# Editing a minibinder against phosphoribosylpyrophosphate synthetase

The target was phosphoribosylpyrophosphate synthetase from Bacteroidota, possibly a single domain of it.

Target sequence: MILSNSRTLLEDIDAAKQNAYDEEFIFTKNKIVGRNNKKSYGIKDCTLIEYCIHEGMSDPSDQSILFLILCSDGTKGCLSSSYGTYADSDLIEFTLAIK

Starting binder sequence: SADARFKEALMLTLSNMIYQYLKAGDHEAAQISVTLKKAVEKGTPVAELKRQMAKVADKLIKSLENAIALFKKNGINTKRAKKALRDFQETLAQ

The two are predicted to dock like this:
Amino acid sequence: MILSNSRTLLEDIDAAKQNAYDEEFIFTKNKIVGRNNKKSYGIKDCTLIEYCIHEGMSDPSDQSILFLILCSDGTKGCLSSSYGTYADSDLIEFTLAIK
Amino acid sequence: SADARFKEALMLTLSNMIYQYLKAGDHEAAQISVTLKKAVEKGTPVAELKRQMAKVADKLIKSLENAIALFKKNGINTKRAKKALRDFQETLAQ
């Protein structure tokens, strides 16, 4: 496993980059977009490799999820469901639909 | 209003449940929770939300209990999962 819940989010992002997961994905309109390559990927284009939840001190609003995703064109990157009790339902559903 | 407070409490509870199920690797329970959360987000009336919750309540409760047991076995803090279980049961009782 690349990720660990005993490390910080930043440390896990660095570990992911060391393992070639260096694209930064953004979720929008039920797709992910690579911040660097500007390419768009749908559910059929993605494999969920690993994810980890990072928790703050006490409050549900301080949880986040980091997902490692491999795209069909070989692109590897991170997707974050950053900060908040109200994680984007469409983002989570997207990650549950990719295999 | 009572309906608004019910929906607000349910949204917080389902969000926490999704995190706990994902943390436990229980994708089935996570998806069920997402489906309910989307129903709240889309404005489903409270009476219908309660019916949908009743259909899945035993599954979601068992899944939380399984997550708590897994976390205990692996030395993972159970506070958030136990809160999720209490909050869900309180919402069901309304």

Every structure and binding outcome described here was computed, and none was measured.

1. A30W+Q31Y changed two residues in the binder's second helix that rested on target Leu96, with Gln31 also hydrogen-bonding to target Glu93. Judged against the starting design, the pair conferred greatly diminished predicted binding. The variant could not be placed reliably on the target, perhaps because there was too little room for two aromatic rings. The starting design remained the current lead.

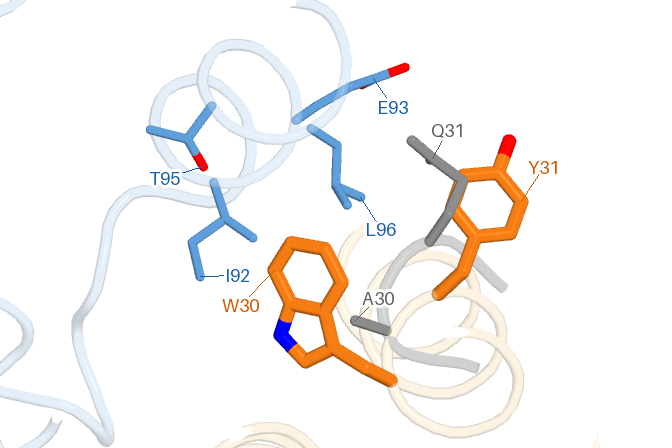
A30W+Q31Y is shown with old side chains in gray, new ones in orange, and target Ile92, Glu93 and Leu96 in blue. Dashes in these pictures mark polar contacts in a single prediction; the text counts only contacts that most of the models share.

2. S15L+E41S replaced two hydrogen-bonding residues: Ser15 had reached the backbone of target Thr85, and Glu41 had reached target Ser89. The variant's modelled binding underperformed the current lead. Leu15 only grazed target Pro60, Ser61 and Asp88, and Ser41 found no lasting partner. Two polar links had apparently been traded for little packing.

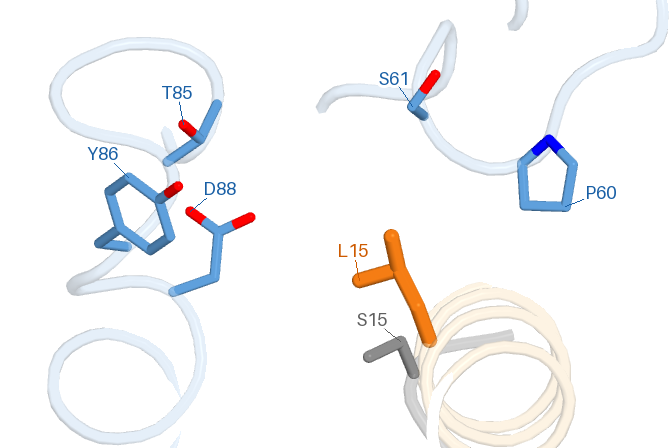
S15L is shown with target Pro60, Ser61, Thr85 and Asp88.

3. Y19F+L22I altered the first helix, where Tyr19 lay against target Gln63, Ile65 and Ala87, and Leu22 against target Tyr51 and Ile92. The pair seemed unfavorable to predicted binding. Both new residues still packed, but the hydrogen bonds to target Tyr51 from binder His27 and the backbone of residue 22 disappeared. Extra nonpolar contact may not have repaid that loss.

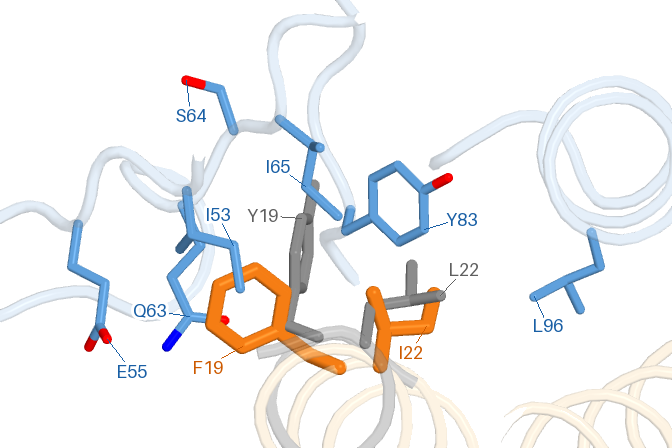
Y19F+L22I is shown with target Ile53, Gln63, Ile65, Tyr83 and Leu96.

4. K23N+R80K changed two salt-bridge partners of target Glu55. Binder Arg80 also hydrogen-bonded to the backbone of target Gly56 and Asp59. The variant was predicted to be affinity-lowering. Asn23 lost its bridge, while Lys80 kept a bridge but no backbone bonds. Arginine's broad guanidinium group can reach several acceptors at once, which probably suited this target loop.

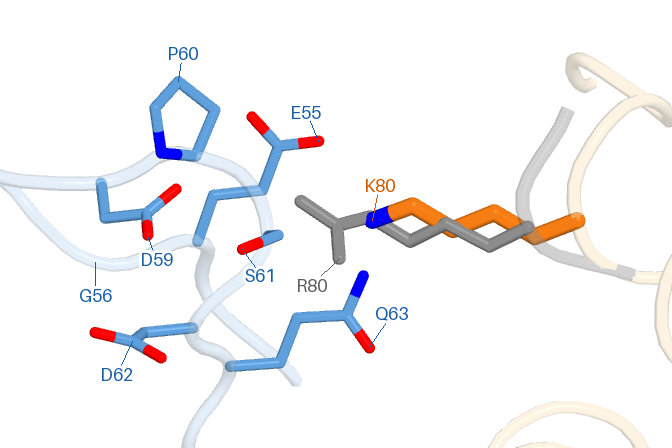
R80K is shown with target Glu55, Gly56, Asp59 and Gln63.

5. L12K+M53L+R86Q replaced Leu12, which leaned on target Tyr86, and two binder residues with no steady contact. Compared with the current lead, its predicted binding was judged better. Lys12 kept target Tyr86 and added Pro60, while binder Ser15 and Asn16 gained packing on the same patch. Lysine's long stem and charged tip may have suited this edge of an acidic surface, though the other edits could have contributed. All three were carried forward.

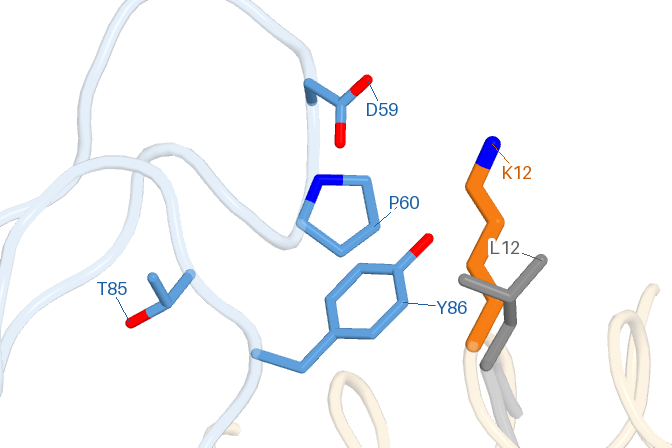
L12K is shown with target Asp59, Pro60, Thr85 and Tyr86.

6. Y19F+A30S edited Tyr19, now hydrogen-bonded to the backbone of target Gln63, and Ala30, which brushed target Leu96. Against the current lead, predicted binding was weaker. Ser30 touched as lightly as alanine had, but Phe19 lost the hydrogen bond and its packing on target Ile53 and Ser64. This second setback involving Y19F suggested that the hydroxyl mattered, although neither variant isolated it.

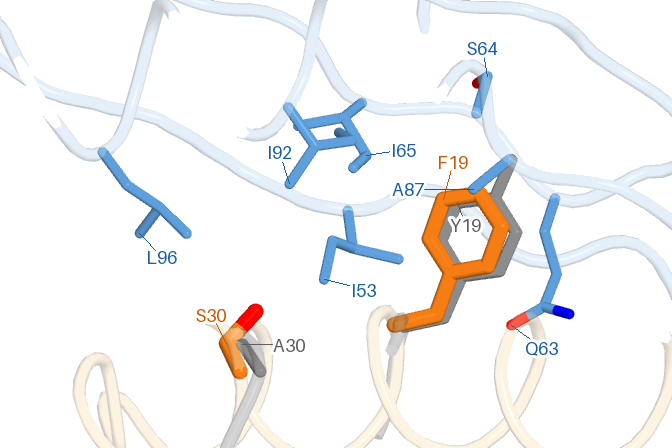
Y19F+A30S is shown with target Ile53, Gln63, Ile65 and Leu96.

7. G25V+E41S changed a loop glycine that skimmed target Tyr51 and the glutamate bonded to target Ser89. Judged against the current lead, it conferred sharply diminished binding in the prediction, and no dependable complex emerged. Because the earlier E41S variant had still docked, suspicion fell on valine, whose branching close to the backbone may have strained the binder's loop.

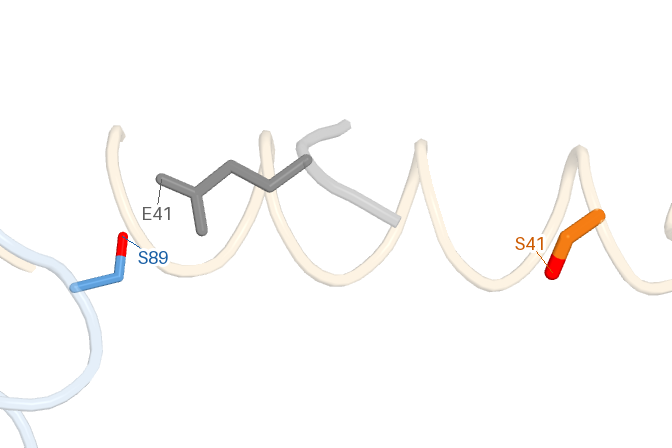
E41S is shown near target Ser89, with the variant laid onto the earlier design's pose.

8. Q20R+Q31K replaced Gln20, by now only just reaching target Glu55 and Gln63, and Gln31, which contacted target Glu93 and Leu96. The variant's predicted binding outperformed the current lead. Arg20 made a salt bridge with target Glu55 and a hydrogen bond to Gln63, while Lys31 kept only the Leu96 contact. Binder Ser15, Asn16 and Tyr19 also engaged target Tyr83. The new charge pair was a plausible source of the gain, and both edits were kept.

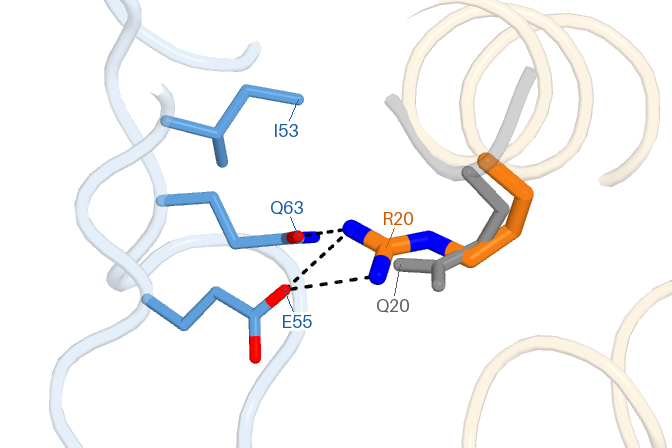
Q20R is shown with target Ile53, Glu55 and Gln63.

9. R20Q+K37L+K42R changed that bridging arginine, along with Lys37, bonded to the backbone of target Gly84, and Lys42, which had no steady partner. Placed in the current lead, the edits seemed inconsequential for predicted binding and were not kept. Gln20 lost the bridge, Leu37 settled against target Ala87 and Ser89, and Arg42 stayed unengaged. A loss at one position may have cancelled a gain at another.

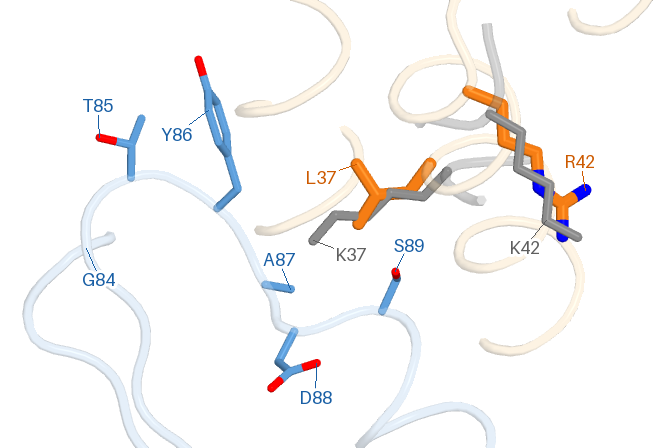
K37L+K42R is shown with target Gly84, Ala87 and Ser89.

10. R20S+L22I+R80M replaced both arginines paired with target Glu55 and the leucine on target Tyr51. The variant was predicted to be strongly affinity-lowering. Ile22 held on to target Tyr51, but Ser20 made no lasting contact and Met80 touched only target Pro60. Removing two salt bridges, together with Arg80's bonds to the target backbone, was the likeliest cause.

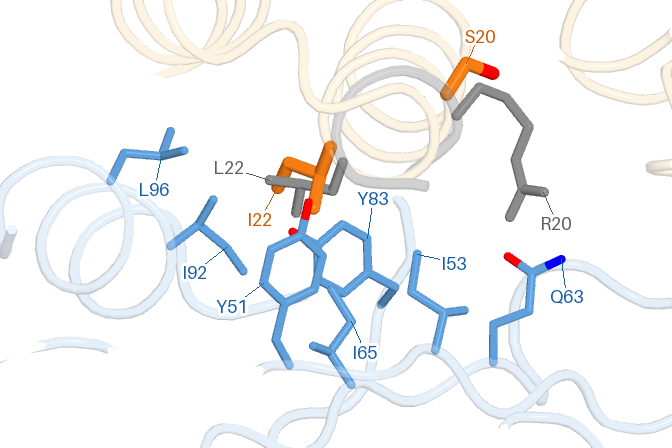
R20S+L22I is shown with target Tyr51, Gln63, Tyr83 and Leu96.

11. N16V+V34I+K37N edited Asn16 and Lys37, hydrogen-bonded to target Tyr83 and Gly84 respectively, and Val34, which sat on target Ile92 and Glu93. Its computed binding was judged about equivalent to that of the current lead, which stayed in place. Val16 and Asn37 made only faint contact, while Ile34 added target Ser89 and binder Ser15 bonded to the backbone of target Ala87. These gains may have offset the lost hydrogen bonds.

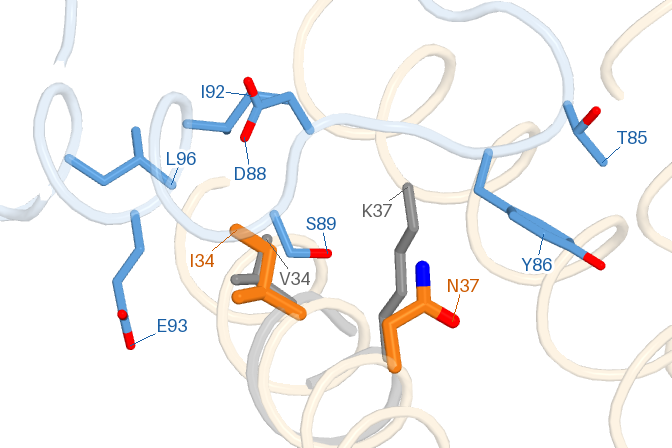
V34I+K37N is shown with target Ser89, Ile92 and Glu93.

12. L22M+K38P changed the leucine on target Tyr51 and a lysine that formed salt bridges with target Asp90 and Glu93. Against the current lead, modelled binding was weaker. Met22 spread across more of the target, including Ile65, Phe67 and Leu96, but Pro38 had no steady contact. The lost bridges and proline's tendency to disrupt helices probably outweighed any benefit from methionine.

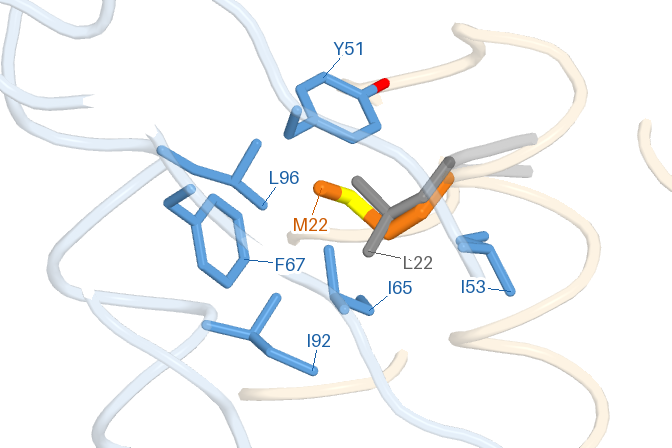
L22M is shown with target Tyr51, Ile65, Phe67, Ile92 and Leu96.

13. A30Y+K37Y replaced the alanine beside target Leu96 and the lysine bonded to target Gly84. Judged against the current lead, it conferred much poorer predicted binding. No trustworthy pose was found, so contacts could not explain the result. The resemblance to the A30W variant suggested that binder position 30 lacked room for a large ring.

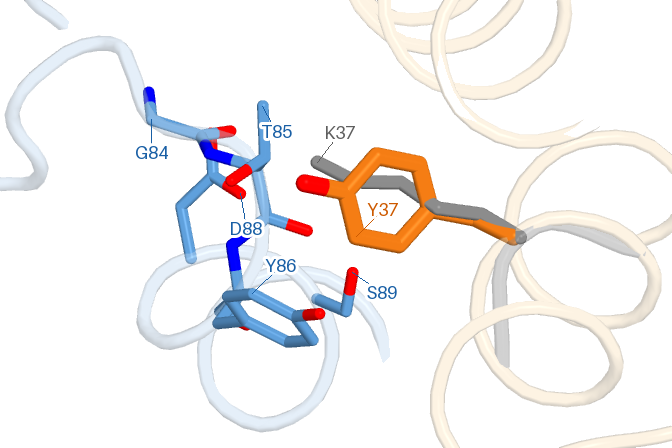
K37Y is shown with target Gly84, Tyr86 and Ser89, with the variant laid onto the earlier design's pose.

14. K37L+K59E changed the same partner of target Gly84, plus a third-helix lysine with no steady target contact. The variant's predicted binding outperformed the current lead, and both edits were carried forward. Leu37 again lay against target Ala87 and Ser89, and binder Ser15 gained packing on target Tyr86 and Ala87 and a bond to the latter's backbone. This fitted the idea that losing Arg20 had masked a benefit of K37L in variant 9, though K59E could also have helped.

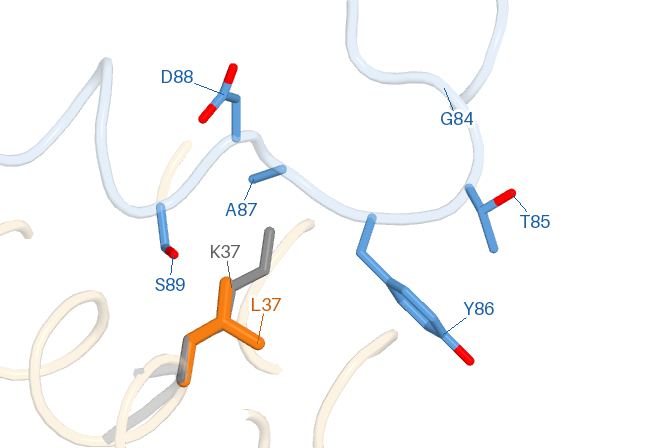
K37L is shown with target Gly84, Tyr86, Ala87 and Ser89.

15. M11F+K12R+Y19K edited Met11 on target Tyr86, Lys12 with its backbone bond to target Tyr83, and Tyr19, whose target neighbors included Ile53, Ile65 and Ala87. In the current lead, the edits seemed highly unfavorable to predicted binding. Phe11 retained target Tyr86 and Arg12 touched target Thr85. Lys19 formed hydrogen bonds but lost those nonpolar neighbors, suggesting that a flexible, charged chain could not fill the ring's place.

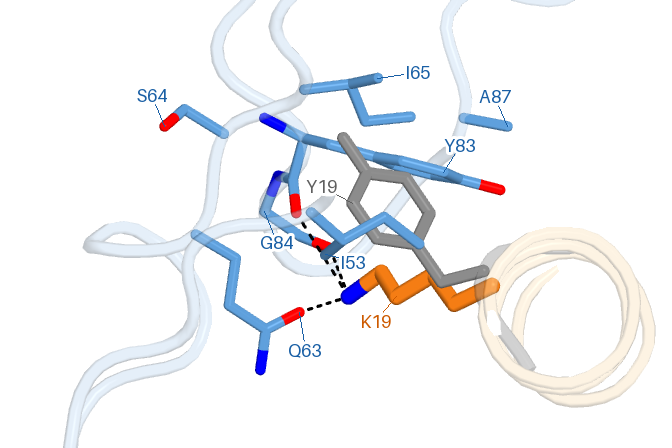
Y19K is shown with target Ile53, Gln63, Ile65, Tyr83 and Gly84.

16. M11L+S15F+K23I replaced Met11 on target Tyr86, Ser15 bonded to the backbone of target Ala87, and Lys23 paired with target Glu55. The variant was predicted to be markedly affinity-lowering. Leu11 lost contact, Phe15 packed without the hydrogen bond, and Ile23 exchanged the salt bridge for contact with target Ile53. As in the S15L variant, hydrophobic bulk appeared to be a poor substitute for well-placed polar groups.

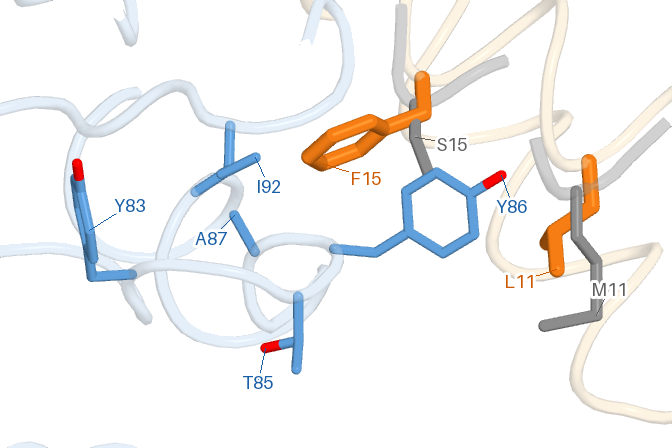
M11L+S15F is shown with target Tyr83, Tyr86 and Ala87.

17. G25R+K31I changed the loop glycine near target Tyr51 and the lysine resting on target Leu96. Compared with the current lead, its predicted binding was judged about equivalent, and neither edit was kept. Arg25 packed against and hydrogen-bonded to target Tyr51, and Ile31 preserved the Leu96 contact. The loop evidently did not require glycine, but the contacts did not explain why the added bonds brought no gain.

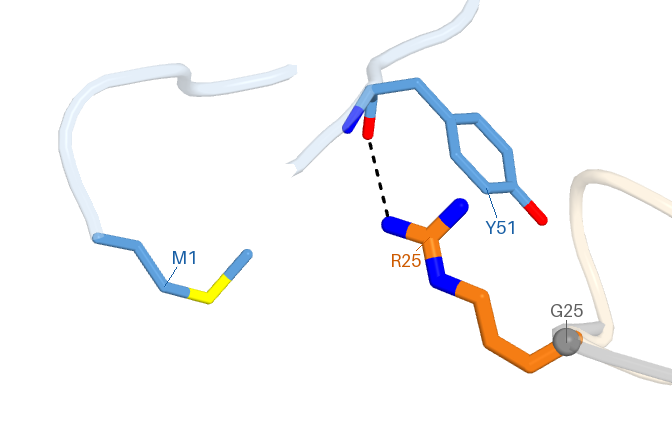
G25R is shown with target Met1 and Tyr51.

The best design overall was variant 14, which carried L12K+Q20R+Q31K+K37L+M53L+K59E+R86Q. It was predicted to bind far better than the starting design, and its interface was modelled with confidence.

Final binder sequence: SADARFKEALMKTLSNMIYRYLKAGDHEAAKISVTLLKAVEKGTPVAELKRQLAKVADELIKSLENAIALFKKNGINTKRAKKALQDFQETLAQ

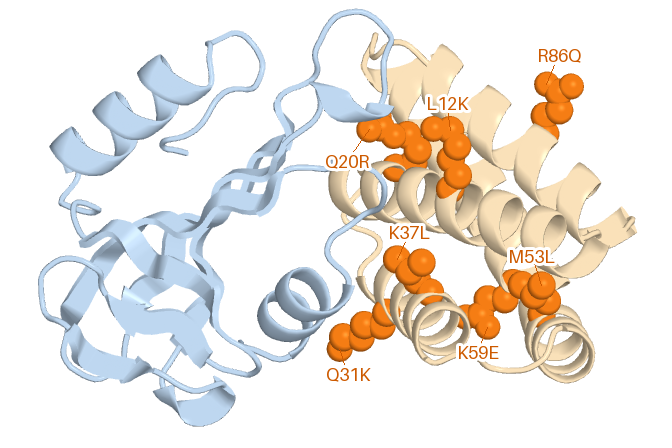
The final complex is shown with the target in pale blue, the binder in pale orange, and side chains that differ from the start as orange spheres.

The predictions favored a binder that met this target's acidic residues with positive charge. Binder Arg20, Lys23 and Arg80 gathered around target Glu55, and binder Lys38 paired with target Asp90 and Glu93. Between those charged sites, they favored tyrosine at binder position 19, where it supplied both broad packing and a hydrogen bond to the target backbone. Medium-sized nonpolar side chains filled out the surface: Leu22 on target Tyr51, valine or isoleucine at 34 on target Ile92, and Leu37 on target Ala87 and Ser89. A small, polar serine suited binder position 15, and the favored designs kept Glu41 bonded to target Ser89. Binder positions 16 and 31 appeared more forgiving.

The predictions disfavored variants with large rings at binder position 30, bulky nonpolar residues at 15, phenylalanine or lysine at 19, valine at 25 or proline at 38, and usually those that gave up salt bridges. Since every variant combined edits, each preference remained an inference, best supported where different combinations pointed the same way.